# Interface mutations in a minibinder against a Cupriavidus DUF2795 protein

The target is a DUF2795 domain-containing protein from Cupriavidus.

Target sequence: MTQKQTDQGKSGSSGKGAAQGGKGGEGGREEPSPIDVQKSLKGIDFPATKDDILSRARDGGASEEVMAELEQLPERDYDSPAEISRELGKLH

The starting design is a helical minibinder of 81 residues: LMILLRWFVMVVNYLEKIADDPDELQDAKNLLEIADVYRDMLIEKAKTSPRRGEIMRIVRRNTRRVRRYERRVRALDALLN

The site on the target is mostly helical and draws mainly on two stretches, Glu31 to Lys42 and Pro81 to His92. Each step mutates the working design, meaning the best variant so far, and is compared with it. All structures and binding outcomes are computational estimates, and none has been measured.

## Step 1: E33I and Y38N

E33I and Y38N, both in binder helix 2, are together computed to be unfavorable. Tyr38 lies against target Ser85 and hydrogen bonds to its backbone, whereas the shorter Asn38 keeps no lasting contact. Ile33 meets target Ala82 more fully than Glu33 does. Loss of the ring is a plausible cause, although the pair does not isolate it, and the starting design is retained.

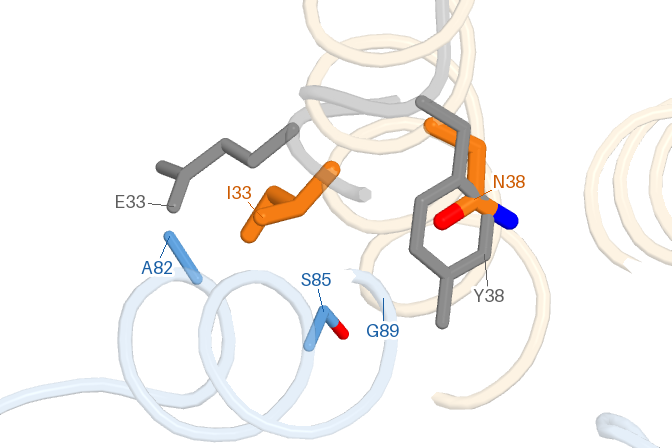
E33I and Y38N near target Ala82, Ser85 and Gly89, with old side chains in gray, new ones in orange and target residues in blue. Only one of the repeated predictions is pictured each time, with dashes for its possible hydrogen bonds; only those that persist from model to model count as bonds in the text.

## Step 2: I34H and Y38L

With I34H and Y38L in helix 2, the binder scores far below the working design. Ile34 fits against target Gln38, Pro81 and Ser85; His34 stays on the proline and hydrogen bonds to the other two. Leu38 loses the tyrosine's hold on target Ser85. The new polar bonds apparently cannot replace the original packing, and both mutations are dropped.

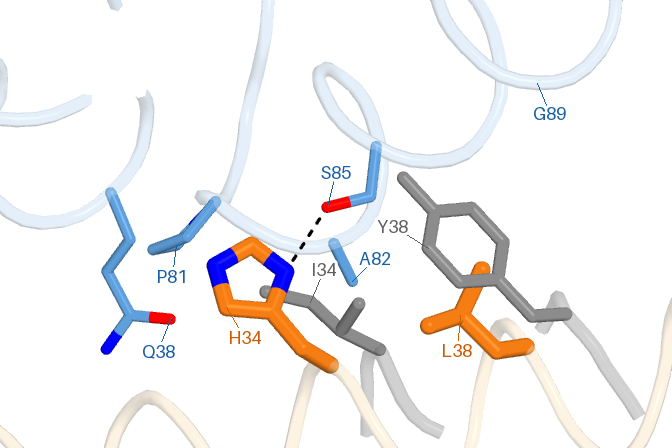
I34H and Y38L with target Gln38, Pro81, Ala82, Ser85 and Gly89.

## Step 3: R6Y and W7F

R6Y and W7F, in helix 1, leave predicted binding about the same. Tyr6 gives up the salt bridge from Arg6 to target Glu31. Phe7 keeps the tryptophan's contacts with target Pro34 and His92 but not Leu88. This suggests that the salt bridge is dispensable and that a smaller ring can serve at position 7. Neither mutation is kept.

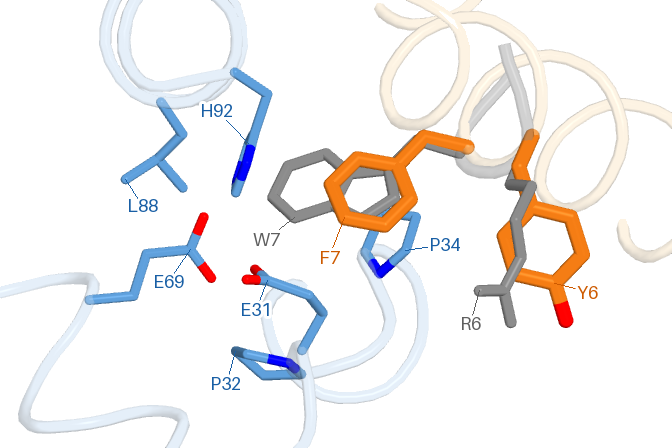
R6Y and W7F beside target Glu31, Pro34, Leu88 and His92.

## Step 4: Y38F

Y38F, in helix 2, is computed to be favorable. Removing the hydroxyl ends the hydrogen bond to the backbone of target Ser85, but the ring still rests on that residue, and binder Leu31 now meets target Ile35. The ring therefore seems to be the useful part, while the hydroxyl may cost more to strip of water than its bond returns. Phe38 enters the working design.

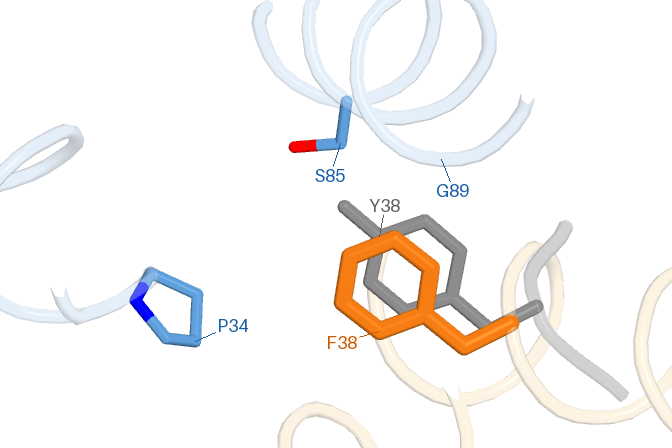
Y38F with target Pro34, Ser85 and Gly89.

## Step 5: W7K and K45S

W7K in helix 1 and K45S in helix 2 make the design much less likely to bind, by the model. Trp7 covers target Pro34, Leu88 and His92. Lys7 stays on Pro34, forms salt bridges with target Glu31 and Glu69 and hydrogen bonds to His92, but leaves Leu88. Ser45 loses the marginal contact of Lys45 with target Gly89 and His92. Charge pairing is probably a poor substitute for the aromatic surface, though either mutation may contribute. Both are discarded.

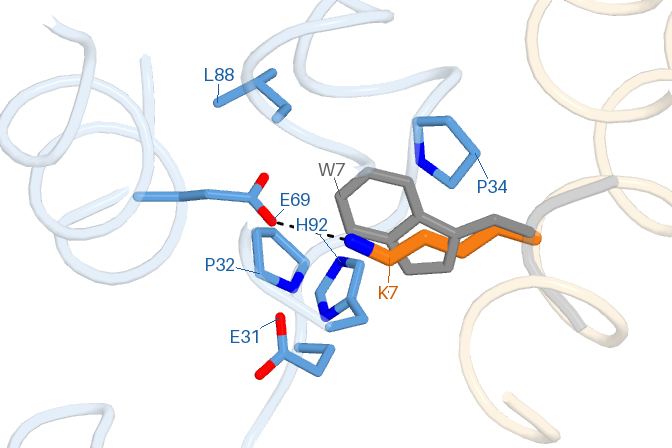
W7K among target Glu31, Pro34, Glu69, Leu88 and His92.

## Step 6: M10F

The helix 1 variant M10F is predicted to bind more weakly. Met10 lies on target Ser33 and Pro34, and Phe10 keeps both while adding Ile35. The contacts do not explain the decline, although a rigid ring may fit less easily than a flexible chain. Met10 stays.

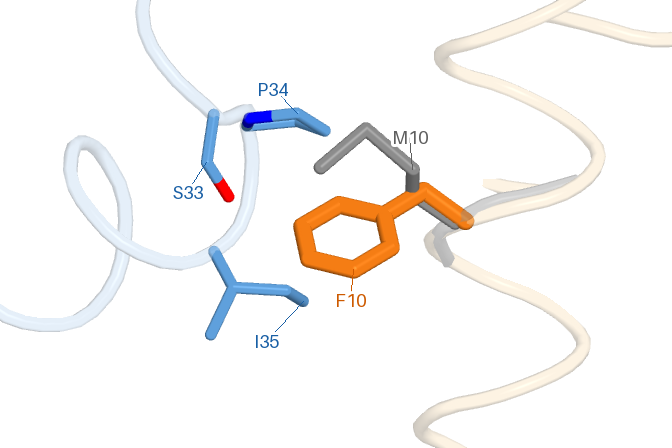
M10F next to target Ser33, Pro34 and Ile35.

## Step 7: F38T

F38T, in helix 2, is computed to be strongly unfavorable. Phe38 sits against target Ser85, while the small threonine has no stable partner on the target. Because this mutation stands alone, it supports the inference that position 38 needs the reach and surface of an aromatic ring. The working design keeps Phe38.

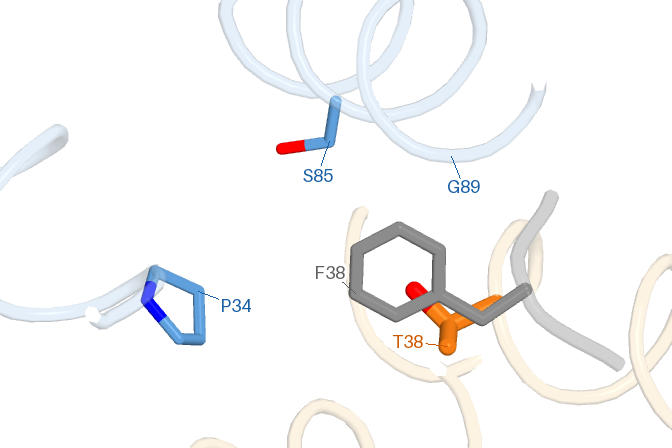
F38T with target Pro34, Ser85 and Gly89.

## Step 8: I3K

I3K, early in helix 1, scores below the working design. Both isoleucine and lysine lean on target His92, so the contacts offer no clear cause. A branched, nonpolar side chain may suit the histidine ring better than a flexible, charged one. Ile3 is retained.

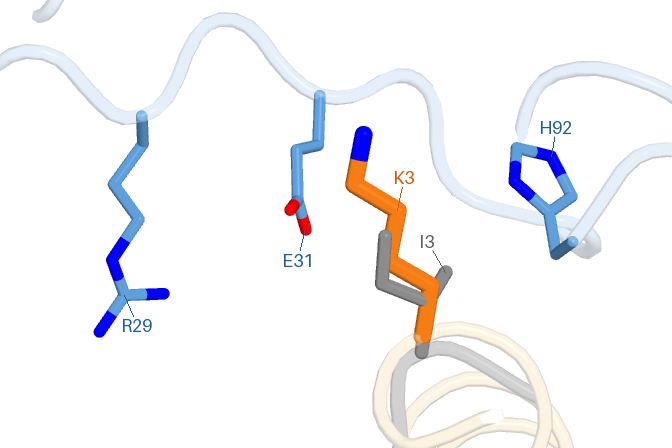
I3K near target Arg29, Glu31 and His92.

## Step 9: M10Q and T63E

M10Q in helix 1 and T63E in helix 3 are together computed to be neutral. Gln10 only grazes target Ser33, Pro34 and Ile35, where Met10 rests on the first two, and binder Phe38 picks up target Pro34. Binder position 63 has no steady contact with either side chain. The methionine's packing appears to matter little, and the working design is unchanged.

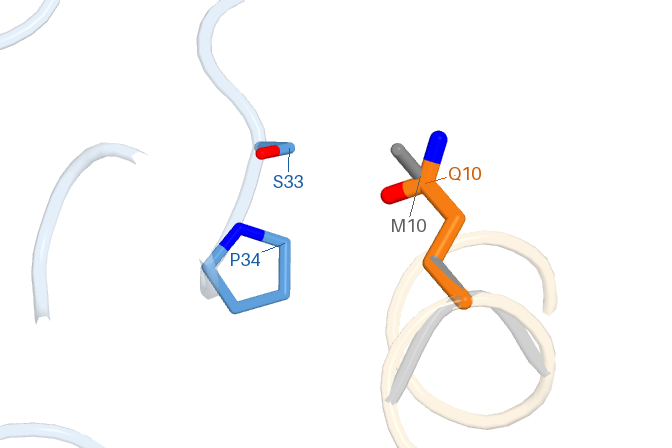
M10Q beside target Ser33 and Pro34.

## Step 10: M10R

M10R scores about level with the working design. Arg10 exchanges the methionine's packing on target Ser33 and Pro34 for a salt bridge with target Glu31. This helix 1 position seems to accept flexible side chains of quite different polarity. The mutation is not carried forward.

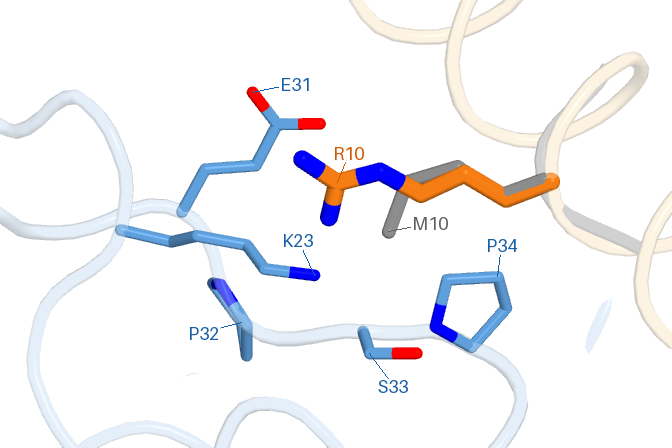
M10R, with the old binder laid onto the new pose, near target Glu31, Ser33 and Pro34.

## Step 11: L4K

L4K, in helix 1, leaves the design about as likely to bind, by the model. Leu4 skims target Gly89 and His92, whereas Lys4 hydrogen bonds to their backbone; binder Phe38 also gains target Pro34. The new bonds may only repay the cost of drawing a charged group out of water. Leu4 remains in the working design.

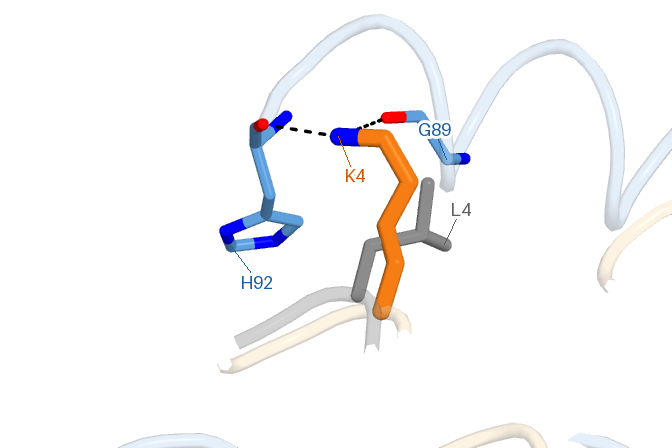
L4K with target Gly89 and His92.

## Step 12: K45R

With K45R in helix 2, the design is predicted to bind more tightly. Lys45 only brushes target Gly89 and His92, while Arg45 hydrogen bonds to the backbone of both. Since the charge is unchanged, the gain probably comes from arginine's longer reach and its flat guanidinium group, which can donate hydrogen bonds in several directions. Arg45 joins Phe38 in the working design.

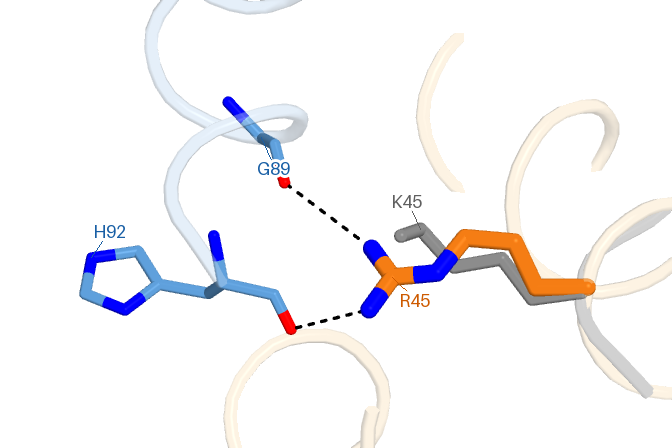
K45R with target Gly89 and His92.

## Step 13: I3R

I3R, in helix 1, is computed to be unfavorable. Arg3 preserves the isoleucine's contact with target His92, adds a hydrogen bond to it and reaches target Glu31. These additions do not account for the result. Taken with I3K, it suggests that a long, positively charged side chain is poorly suited here, and Ile3 stays.

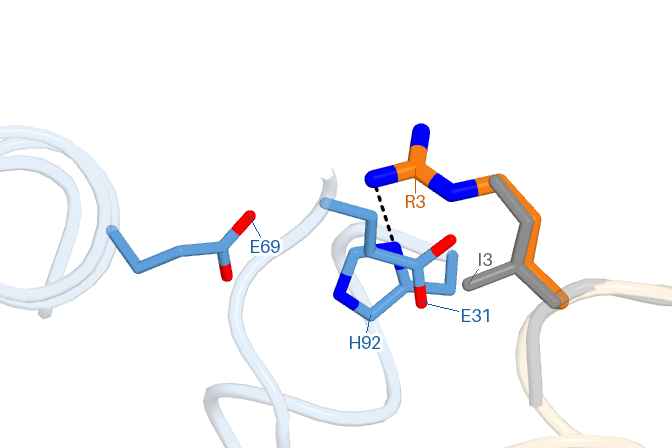
I3R near target Glu31, Glu69 and His92.

## Step 14: N30D

N30D, in helix 2, makes little difference to predicted binding. Asp30 rests on target Pro81 as Asn30 does, and target Gln38 changes partner from binder Ile34 to Leu31. The similar size of asparagine and aspartate may explain why the added charge is tolerated. The working design keeps Asn30.

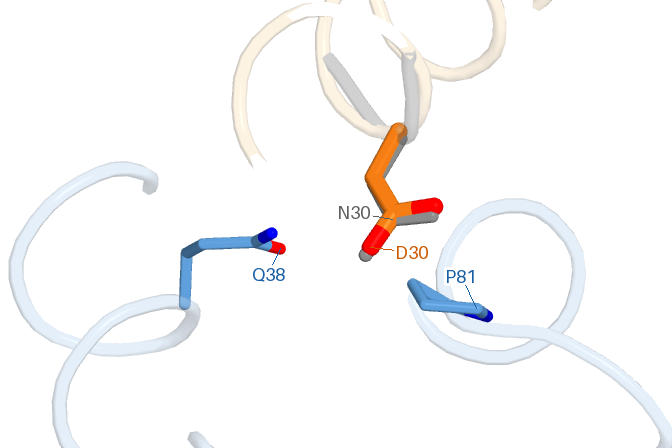
N30D beside target Gln38 and Pro81.

## Step 15: N30W

The N30W variant is predicted to bind much more weakly. Trp30 extends beyond target Pro81 to Gln38, Leu41 and Ile44. Although some other contacts also form, binder Trp7, Leu31 and Ile34 lose target Leu88, Ile35 and Pro81, respectively. The bulky indole on helix 2 appears to gain its own contacts at the expense of the established nonpolar fit, and it is not adopted.

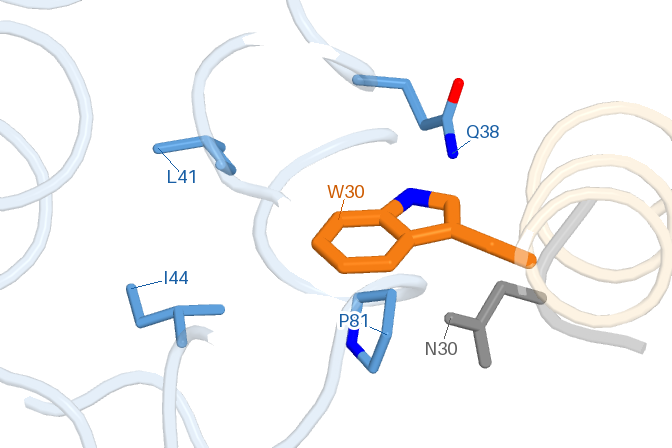
N30W among target Gln38, Leu41, Ile44 and Pro81.

## Step 16: L31R

L31R, in helix 2, scores far below the working design. Leu31 makes a hydrophobic contact with target Ile35, while Arg31 only loosely approaches target Pro34, Ile35, Gln38 and Lys39. The backbone hydrogen bond between binder Leu1 and target His92 also disappears. A positive charge is probably ill suited to a nonpolar patch next to a lysine. Leu31 is retained.

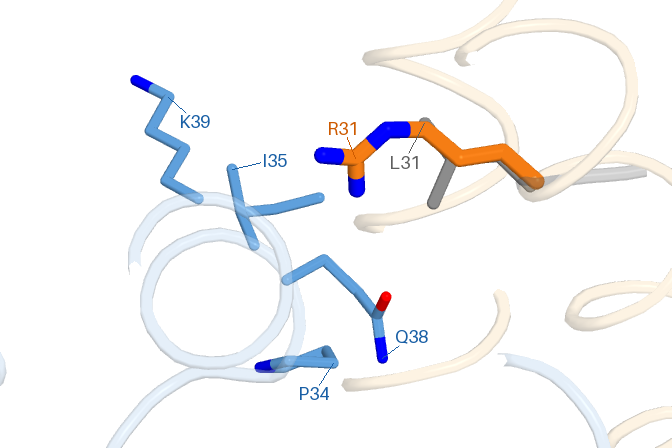
L31R with target Pro34, Ile35, Gln38 and Lys39.

## Step 17: L1F and I3V

L1F at the binder's N-terminus and I3V in helix 1 make binding less likely, by the model. Phe1 lacks the backbone hydrogen bond that Leu1 makes to target His92. Val3 still meets His92 and also touches target Glu31, while binder Phe38 gains target Pro34. The effects of the two mutations cannot be separated, and neither is kept.

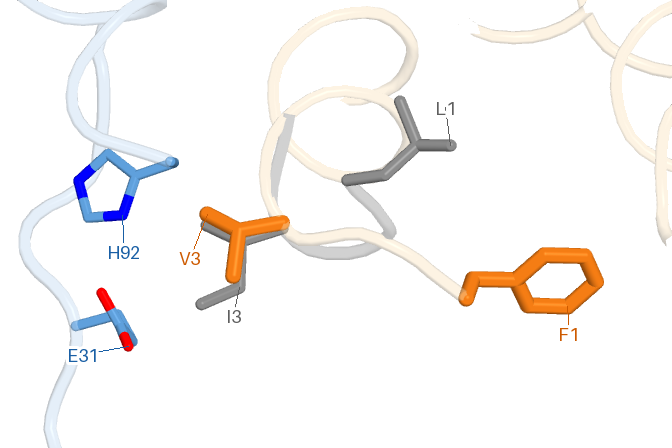
L1F and I3V near target Glu31 and His92.

## Step 18: L1V and L4V

With L1V at the N-terminus and L4V in helix 1, the binder scores above the working design. Val4 settles on target Gly89, which Leu4 hardly engages, and Val1 loses the backbone hydrogen bond to target His92. Target Pro34 gains contact with binder Phe38 and loses it with Met10. A shorter side chain at position 4 may let the helix sit closer to the glycine, but neither mutation is tested alone. Both are carried forward.

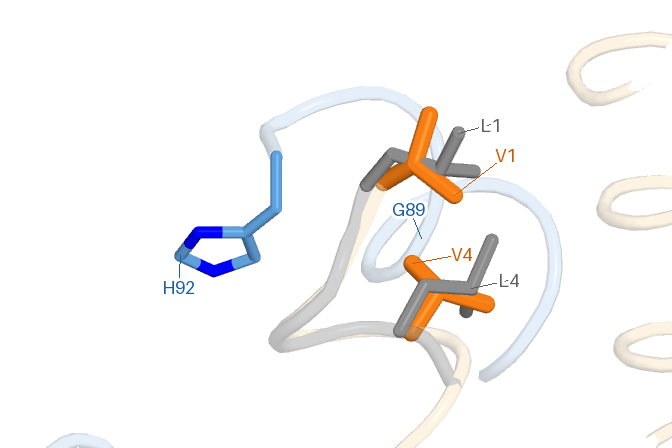
L1V and L4V, with the old binder laid onto the new pose, near target Gly89 and His92.

## The design with L1V, L4V, Y38F and K45R

The best design overall carries these four mutations. It scores far above the starting design, and its interface is predicted with confidence.

Final sequence: VMIVLRWFVMVVNYLEKIADDPDELQDAKNLLEIADVFRDMLIERAKTSPRRGEIMRIVRRNTRRVRRYERRVRALDALLN

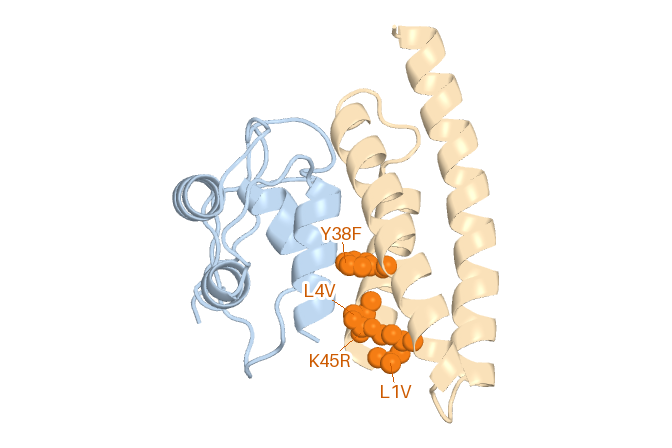
The whole final complex, with the target in pale blue, the binder in pale orange and the side chains changed by L1V, L4V, Y38F and K45R as orange spheres.

## What the target wants from a binder

The predictions favor a nonpolar core across binder helices 1 and 2. The clearest evidence is for an aromatic ring at position 38, preferably phenylalanine, against target Pro34 and Ser85, and for Leu31 against target Ile35. An aromatic residue at position 7, over target Pro34 and His92, and isoleucine at position 34, against target Gln38, Pro81 and Ser85, also appear important, although that evidence comes from paired mutations.

Around target Gly89 and His92, the model prefers arginine at binder position 45 for hydrogen bonds to the backbone, isoleucine at position 3, and valines at positions 1 and 4 as a pair. Binder position 10 accepts flexible side chains, position 30 accepts asparagine or aspartate, and the salt bridge from Arg6 seems optional.

The predictions argue against small polar residues at binder position 38, positive charge at positions 3, 31 and probably 7, and bulky rings at positions 10 and 30. Added hydrogen bonds or salt bridges are an unreliable guide on their own, and they appear most useful when the nonpolar packing stays intact.